A phenylalanine on one helix of the GpW protein from Hyphomicrobiales lies at the centre of this site, with an arginine one turn before it and a glutamate right after it. The binder is an antibody Fv whose heavy and light chains meet around that ring.

The target sequence: MSVDWTNPCARAAALRTAYFELLSGAGEVSIRHRSGETDREVSFAASDLGRLRQEMQSAEDACLVVSGRAPIRRRGSISAGRM

The starting Fv: VH: EVQLVESGGGLIQPGGSLRLSCAASGLTIGVYLMSWVRQAPGKGLEWVSVIIDESKIYYADSVKGRFTISRDNSKNTLYLQMNSLRAEDTAVYYCARIYPSLDSWGQGTLVTVSS VL: DIQMTQSPSSLSASVGDRVTITCQASQDGNRYLNWYQQKPGKAPKLLIYDISTLYTGVPSRFSGSGSGTDFTFTISSLQPEDIATYYCQQVRNHRITFGQGTRLEIK

The two are predicted to dock like this:
């Protein structure tokens, strides 16, 4: 079952799960995801932890925006759904 | 800024129940990994539970089956339901966010389980 | 279950000293060992994550290193405000585990 990558809250949840699996000692974690009709797989090894954190933060911020709880925007910030 | 405030601690007899609350401001509980960590008086830190999302939750073996972590995203509040309390559950209970690790902590609420 | 043993359990040192605390895991843990500082009566604070990465706002006198089962936390020049108990922490098999703590005092 693939994660709807266009839904930032679903994306954030999948990334949090992958993050905890890596922290727990997994050598690699994979997420099967879809954007429209396109299925993809993204994988994270221990060396990708920094990239995973960045993607997780971006997805969490986007999830906040669509939920009506936008990150506090101060001049120059970009957040989906603001303005 | 980021603030986590625990409440609901108190004195309870063995076998009793308490529900702890962790109210958040400056962060949205529902988008982060959240954890409970406890510390018995004069002792070290002991992890209790982590919630990744409502369907992915882990517990320390010492509390599994007795404690339940949950959150109410509309109230921006994390909970710990503690049942069948024992003397060894006496501790200050902290809630914390994991981002990248336990980076934001509340100041704790004391639970004392004593006859 | 992974056990983590810190050494020493307590120590005293003078301002300006180099302080070293070790954390030994009972088995080869993952690479994401973290260090926390807890001052008396306060909640812990994250200092170092992923073995050696300083958390934002943490002074550069703090550092971490290590691999496998053996990890080291160092304060290069001890300051009076560093009086605290220090904990290492890892995650393994979906369990978060702390070391027993090291209490640091100033002479």
């Amino acid at each position: 079952m693939s994660v709807d990558w266009t839904n930032p809250c679903a994306r954030a949840a999948a990334l949090r799960t992958a993050y905890f699996e890596l922290l727990s000692g997994a050598g690699e974690v994979s997420i099967r995801h879809r954007s429209g009709e396109t299925d993809r797989e993204v994988s994270f090894a221990a060396s990708d932890l920094g990239r995973l954190r960045q993607e997780m933060q971006s997805a969490e911020d986007a999830c906040l925006v669509v939920s009506g709880r936008a990150p506090i925007r101060r001049r120059g910030s970009i957040s989906a759904g603001r303005m | 800024e980021v603030q986590l405030v625990e409440s609901g601690g108190g004195l309870i007899q063995p076998g009793g129940s308490l529900r702890l609350s962790c109210a958040a401001s400056g962060l949205t509980i529902g988008v982060y990994l959240m954890s409970w960590v406890r510390q018995a008086p004069g002792k070290g830190l002991e992890w209790v539970s982590v919630i990744i999302d409502e369907s992915k939750i882990y517990y320390a073996d010492s509390v599994k089956g007795r404690f339940t972590i949950s959150r109410d995203n509309s109230k921006n509040t994390l909970y710990l339901q503690m049942n069948s309390l024992r003397a060894e559950d006496t501790a200050v209970y902290y809630c914390a966010r994991i981002y990248p690790s336990l980076d934001s902590w509340g100041q704790g609420t004391l639970v004392t389980v004593s006859s | 279950d992974i056990q983590m043993t810190q050494s020493p359990s307590s120590l005293s040192a003078s301002v300006g000293d180099r302080v070293t605390i070790t954390c030994q895991a009972s088995q080869d843990g993952n690479r994401y060992l973290n260090w926390y500082q807890q001052k008396p009566g306060k909640a812990p604070k994250l200092l170092i994550y992923d073995i050696s990465t300083l958390y934002t706002g943490v002074p550069s006198r703090f550092s971490g290193s290590g691999s496998g089962t053996d990890f080291t936390f160092t304060i290069s020049s001890l300051q009076p405000e560093d009086i605290a108990t220090y904990y290492c922490q890892q995650v393994r098999n979906h369990r978060i585990t702390f070391g027993q703590g090291t209490r640091l005092e100033i002479k």

Every structure and binding effect here comes from computation, with nothing measured at the bench. Numbering runs sequentially along each chain, without an antibody scheme, and the parent sequence is always the best design so far.

The variant with I to Q at heavy-chain position 52, in CDR-H2, shows sharply reduced predicted binding. The isoleucine lies against target R16 and F20, and its backbone hydrogen-bonds to R16. Glutamine keeps only the F20 contact, which suggests that a flexible polar side chain holds this stretch against R16 less well than a branched hydrophobic one.

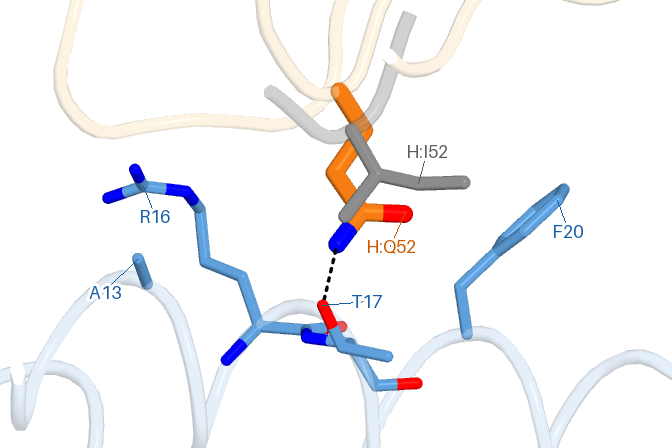
I to Q at heavy-chain position 52, with the old side chain gray, the new one orange, and target A13, R16, T17 and F20 blue. These views use one predicted model apiece and draw its polar contacts as dashes; the description keeps to bonds found in a majority of the models.

The modelled complex suggests that T to D at heavy-chain position 28, together with L to Y at 33, greatly loosens binding. In the parent sequence these CDR-H1 residues both touch the target, T28 at L64 and L33 at R16 and F20. The variant cannot be placed reliably, so there are no new contacts to read, and neither edit can be blamed alone.

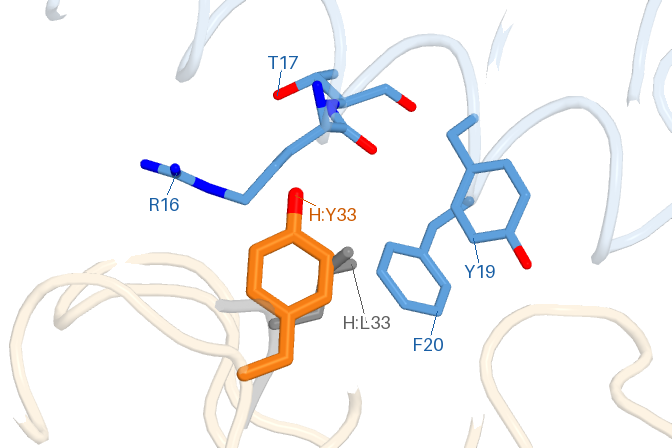
L to Y at heavy-chain position 33, beside target R16, T17, Y19 and F20.

Judged against the parent sequence, L to D at heavy-chain position 33 confers much weaker predicted binding. Again no dependable complex emerges. An aspartate might look like a partner for target R16, but the leucine also covers target F20, and burying a charge beside that ring is probably costly.

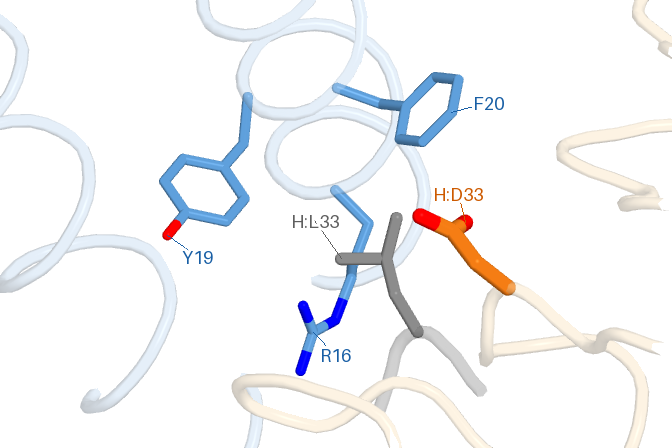
L to D at heavy-chain position 33, with target R16, Y19 and F20.

For the variant with H to W at light-chain position 94, in CDR-L3, the computed affinity declines steeply. The histidine rests against target F20 and E21, hydrogen-bonds to E21, and bonds to target S24 through its backbone. With tryptophan the binding mode is uncertain; the indole may be too large for this spot.

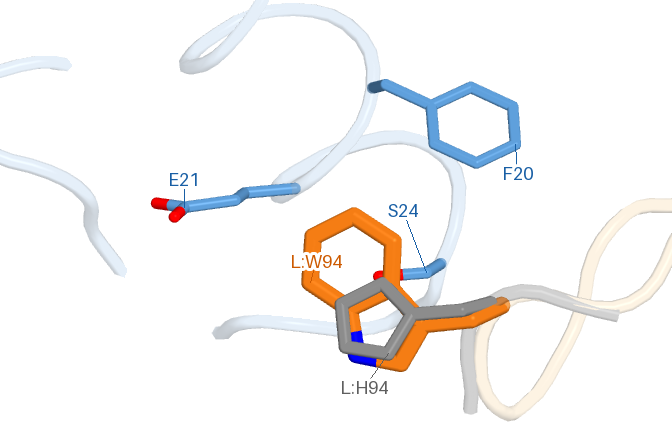
H to W at light-chain position 94, near target F20, E21 and S24.

The binding prediction for Y to M at heavy-chain position 58, in CDR-H2, is a loss. Tyrosine sits against target F20, whereas methionine only grazes it, so ring-to-ring packing seems valuable here. Elsewhere, heavy-chain P100 loses contact with target R53, and heavy-chain R97 comes near the like-charged target R74, both of which may add to the cost.

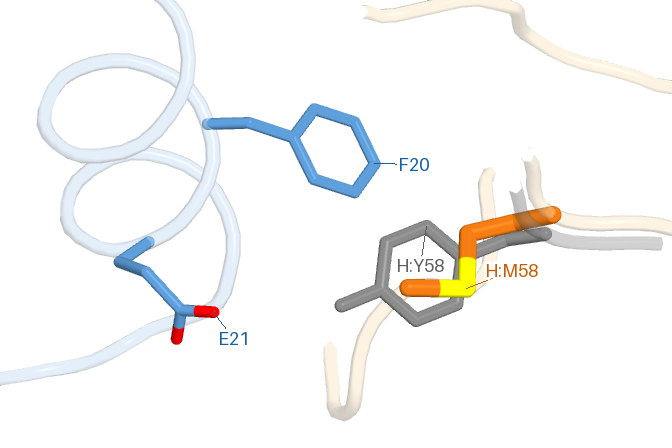
Y to M at heavy-chain position 58, with target F20 and E21.

If H to Y is introduced at light-chain position 94, binding is expected to suffer. Tyrosine preserves the contacts with target F20 and E21 and the backbone bond to S24, but the hydrogen bond to E21 disappears. An aromatic ring alone is apparently not enough.

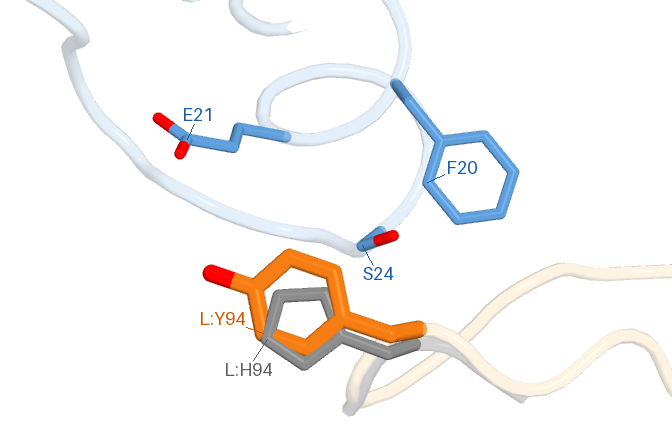
H to Y at light-chain position 94, beside target F20, E21 and S24.

The variant combining I to V at heavy-chain position 52 with Y to F at heavy-chain position 99, in CDR-H3, shows improved predicted binding. Valine keeps the isoleucine's interactions with target R16 and F20 and also touches T17. Phenylalanine gives up the tyrosine's hydrogen bond to target Q57 but stays against M56 and Q57 and reaches R53. Heavy-chain L33 also picks up target Y19. Better packing plausibly outweighs the lost bond, although the credit cannot be divided between the edits. Both enter the parent sequence.

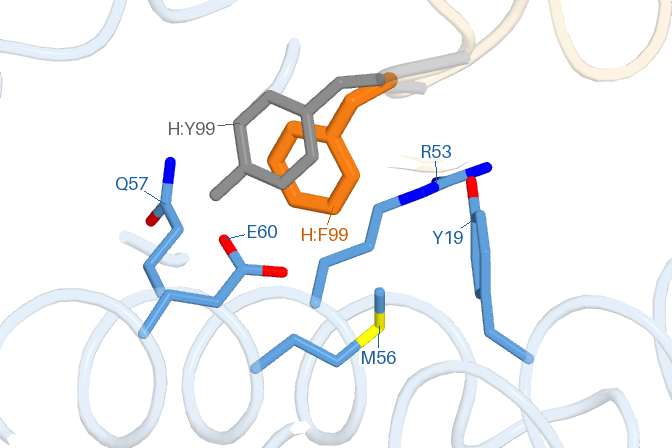
Y to F at heavy-chain position 99, among target Y19, R53, M56, Q57 and E60.

Modelling suggests that Y to F at light-chain position 32, in CDR-L1, leaves binding about the same. Either ring lies on the hydrophobic patch formed by target L22, L23, A46 and L49, so the hydroxyl seems to contribute little. The parent sequence keeps its tyrosine.

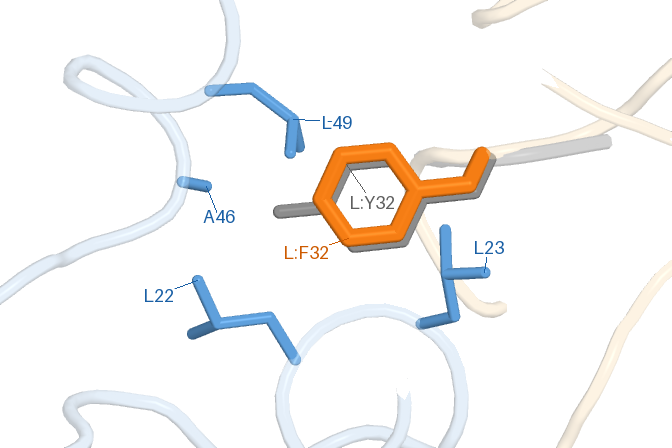
Y to F at light-chain position 32, with target L22, L23, A46 and L49.

Relative to the parent sequence, L to I at heavy-chain position 27, in CDR-H1, confers essentially no change in predicted binding. Leucine only brushes target I72, and isoleucine makes no consistent contact. Little appears to be at stake at this edge, and the edit is not kept.

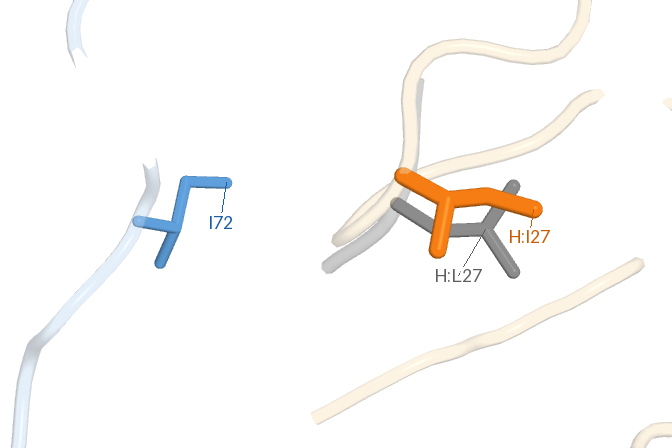
L to I at heavy-chain position 27, with target I72.

For H to G at light-chain position 94, the modelled affinity declines. The backbone bond to target S24 survives, but the interactions with F20 and E21 go with the side chain, which is the likeliest cause. Farther away, heavy-chain F99 loses target Q57 and light-chain T56 loses its packing with target G76.

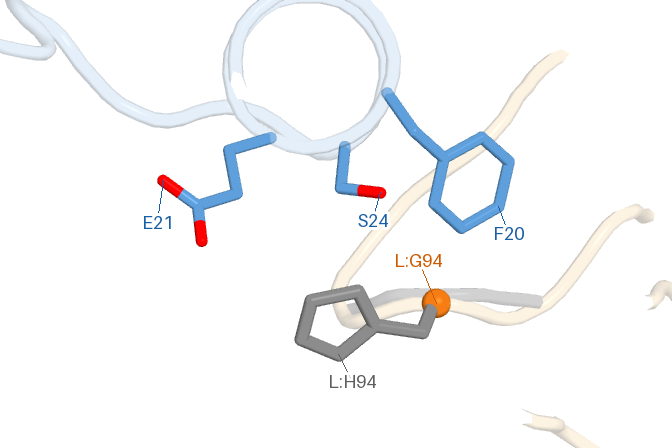
H to G at light-chain position 94, near target F20, E21 and S24.

The computed call for T to I at heavy-chain position 28, paired with H to K at light-chain position 94, is a loss of binding. Isoleucine touches target L64 as threonine does. Lysine keeps the contact with target F20 and the backbone bond to S24, and replaces the histidine's packing and hydrogen bond at E21 with a salt bridge. Light-chain T56 again stops packing with target G76. The charge pair may be a poor substitute for a compact polar ring, but the heavy-chain edit could also be responsible.

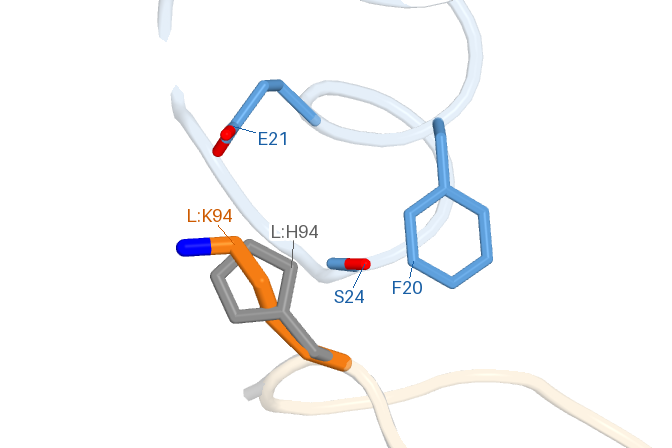
H to K at light-chain position 94, with target F20, E21 and S24.

If Y to F at light-chain position 32 and T to Y at light-chain position 56 are introduced together, predicted binding holds steady. F32 covers the same hydrophobic patch as the tyrosine. In CDR-L2, T56 touches target G76 and hydrogen-bonds to its backbone, while Y56 leans on target S77 instead. Light-chain N30 gains a contact with target G25. These look like even trades at the periphery, and neither edit is carried forward.

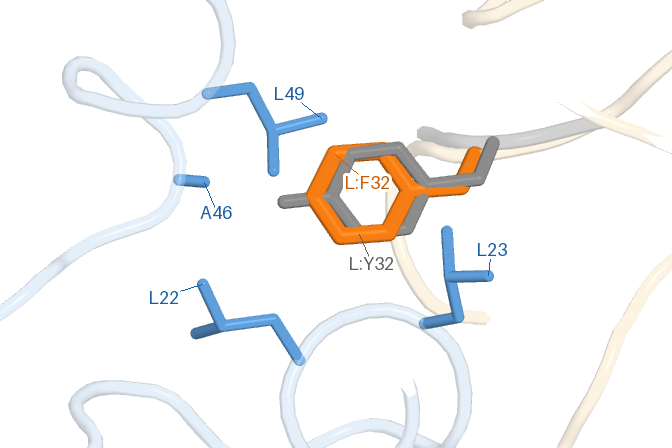
Y to F at light-chain position 32, beside target L22, L23, A46 and L49.

The variant with Y to N at heavy-chain position 32, in CDR-H1, shows stronger predicted binding. The tyrosine lies against target R74, toward the C terminus, and hydrogen-bonds to it. Asparagine bonds instead to target E60, on a helix of the main site. A short polar side chain engaging that helix may be the more useful anchor, even though light-chain N30 loses its bond to the backbone of target L23. The edit joins the parent sequence.

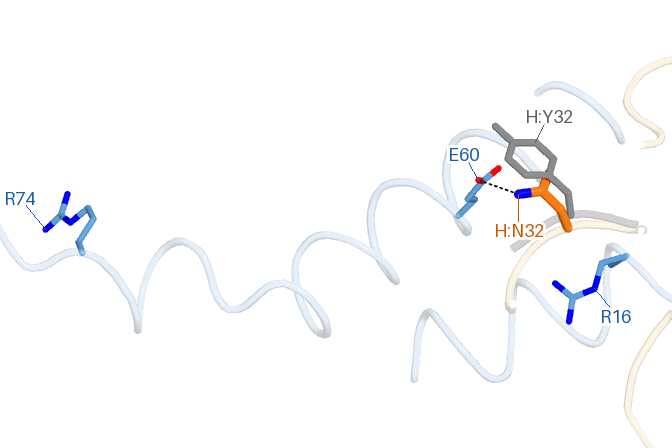
Y to N at heavy-chain position 32, with target R16, E60 and R74.

The modelled complex suggests that F to V at heavy-chain position 99, with Y to R at light-chain framework position 49, loosens binding. Valine touches target Y19 but abandons the surface of R53, M56 and Q57 that the ring covers. The arginine contacts target R53 as the tyrosine does, but sets one positive charge beside another.

The whole Fv also shifts. Heavy-chain V31 reaches target C9 and A12, and heavy-chain K56 forms a salt bridge with target E21, while heavy-chain T28, L33 and V52 lose their packing with target L64, Y19 and R16, respectively. Lost bulk, repulsion or both could be the cause, and the parent sequence stands.

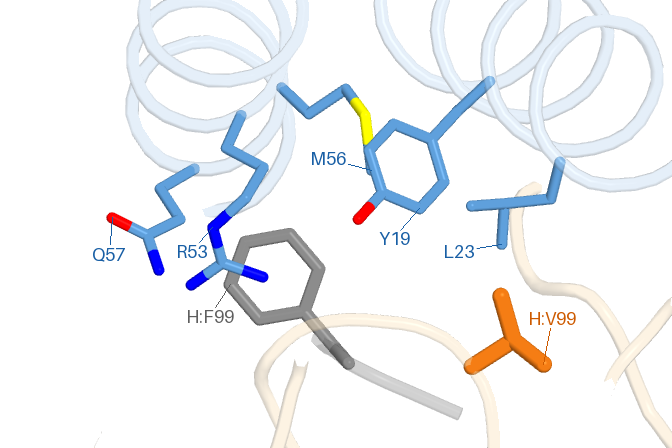
F to V at heavy-chain position 99, among target Y19, L23, R53, M56 and Q57.

Judged against the parent sequence, D to T at heavy-chain position 53, in CDR-H2, confers improved predicted binding. The aspartate hardly reaches target T17, whereas threonine settles against target A13. A neutral side chain bearing a methyl group is probably a better neighbour for alanine than a carboxylate, which prefers to stay in water. The edit is kept.

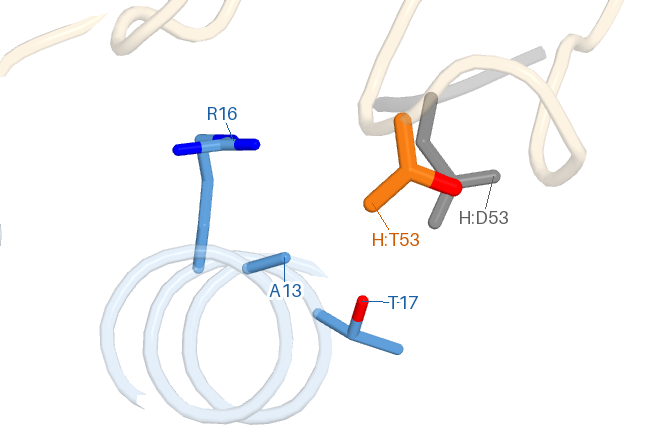
D to T at heavy-chain position 53, near target A13, R16 and T17.

That variant is the best design overall, with a confidently modelled interface and far better predicted binding than the start. Its edits are all in the heavy chain: Y to N at position 32, I to V at 52, D to T at 53 and Y to F at 99.

The final Fv: VH: EVQLVESGGGLIQPGGSLRLSCAASGLTIGVNLMSWVRQAPGKGLEWVSVIVTESKIYYADSVKGRFTISRDNSKNTLYLQMNSLRAEDTAVYYCARIFPSLDSWGQGTLVTVSS VL: DIQMTQSPSSLSASVGDRVTITCQASQDGNRYLNWYQQKPGKAPKLLIYDISTLYTGVPSRFSGSGSGTDFTFTISSLQPEDIATYYCQQVRNHRITFGQGTRLEIK

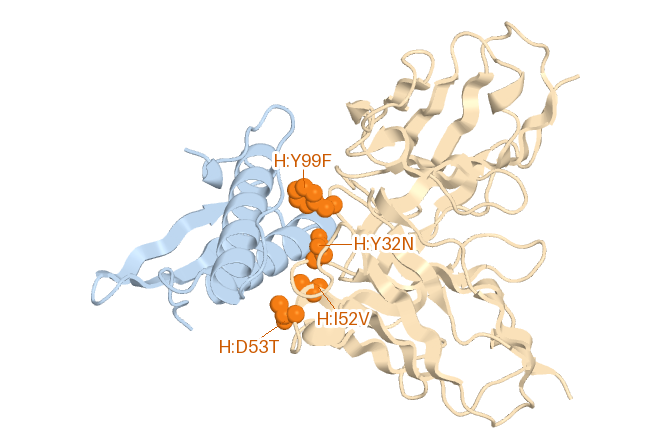
The whole final complex, with the target pale blue, the binder pale orange, and side chains that differ from the start as orange spheres.

The predictions favor, above all, a close hydrophobic enclosure of target F20. It is built from aliphatic side chains at heavy-chain positions 33, 50 and 52 and light-chain position 91, with an aromatic ring at heavy-chain position 58. Histidine at light-chain position 94 completes it while hydrogen-bonding to target E21, and no variant replacing it does as well. Hydrogen bonds from the binder's backbone to target R16, Y19 and S24 surround this core.

Farther out, the models favor phenylalanine at heavy-chain position 99 across target R53, M56 and Q57, with light-chain D50 supplying a countercharge to R53. Tyrosine or phenylalanine serves equally at light-chain position 32. Small neutral polar residues suit heavy-chain positions 32 and 53, although the bond from N32 to target E60 is not among the final model's clear contacts, so that explanation remains tentative.

The predictions argue against polar or charged replacements for the aliphatic residues around target F20, and against giving up the heavy-chain Y58 ring or the light-chain H94 imidazole. Shrinking heavy-chain position 99 while placing a positive charge beside target R53 is also best avoided, at least in combination.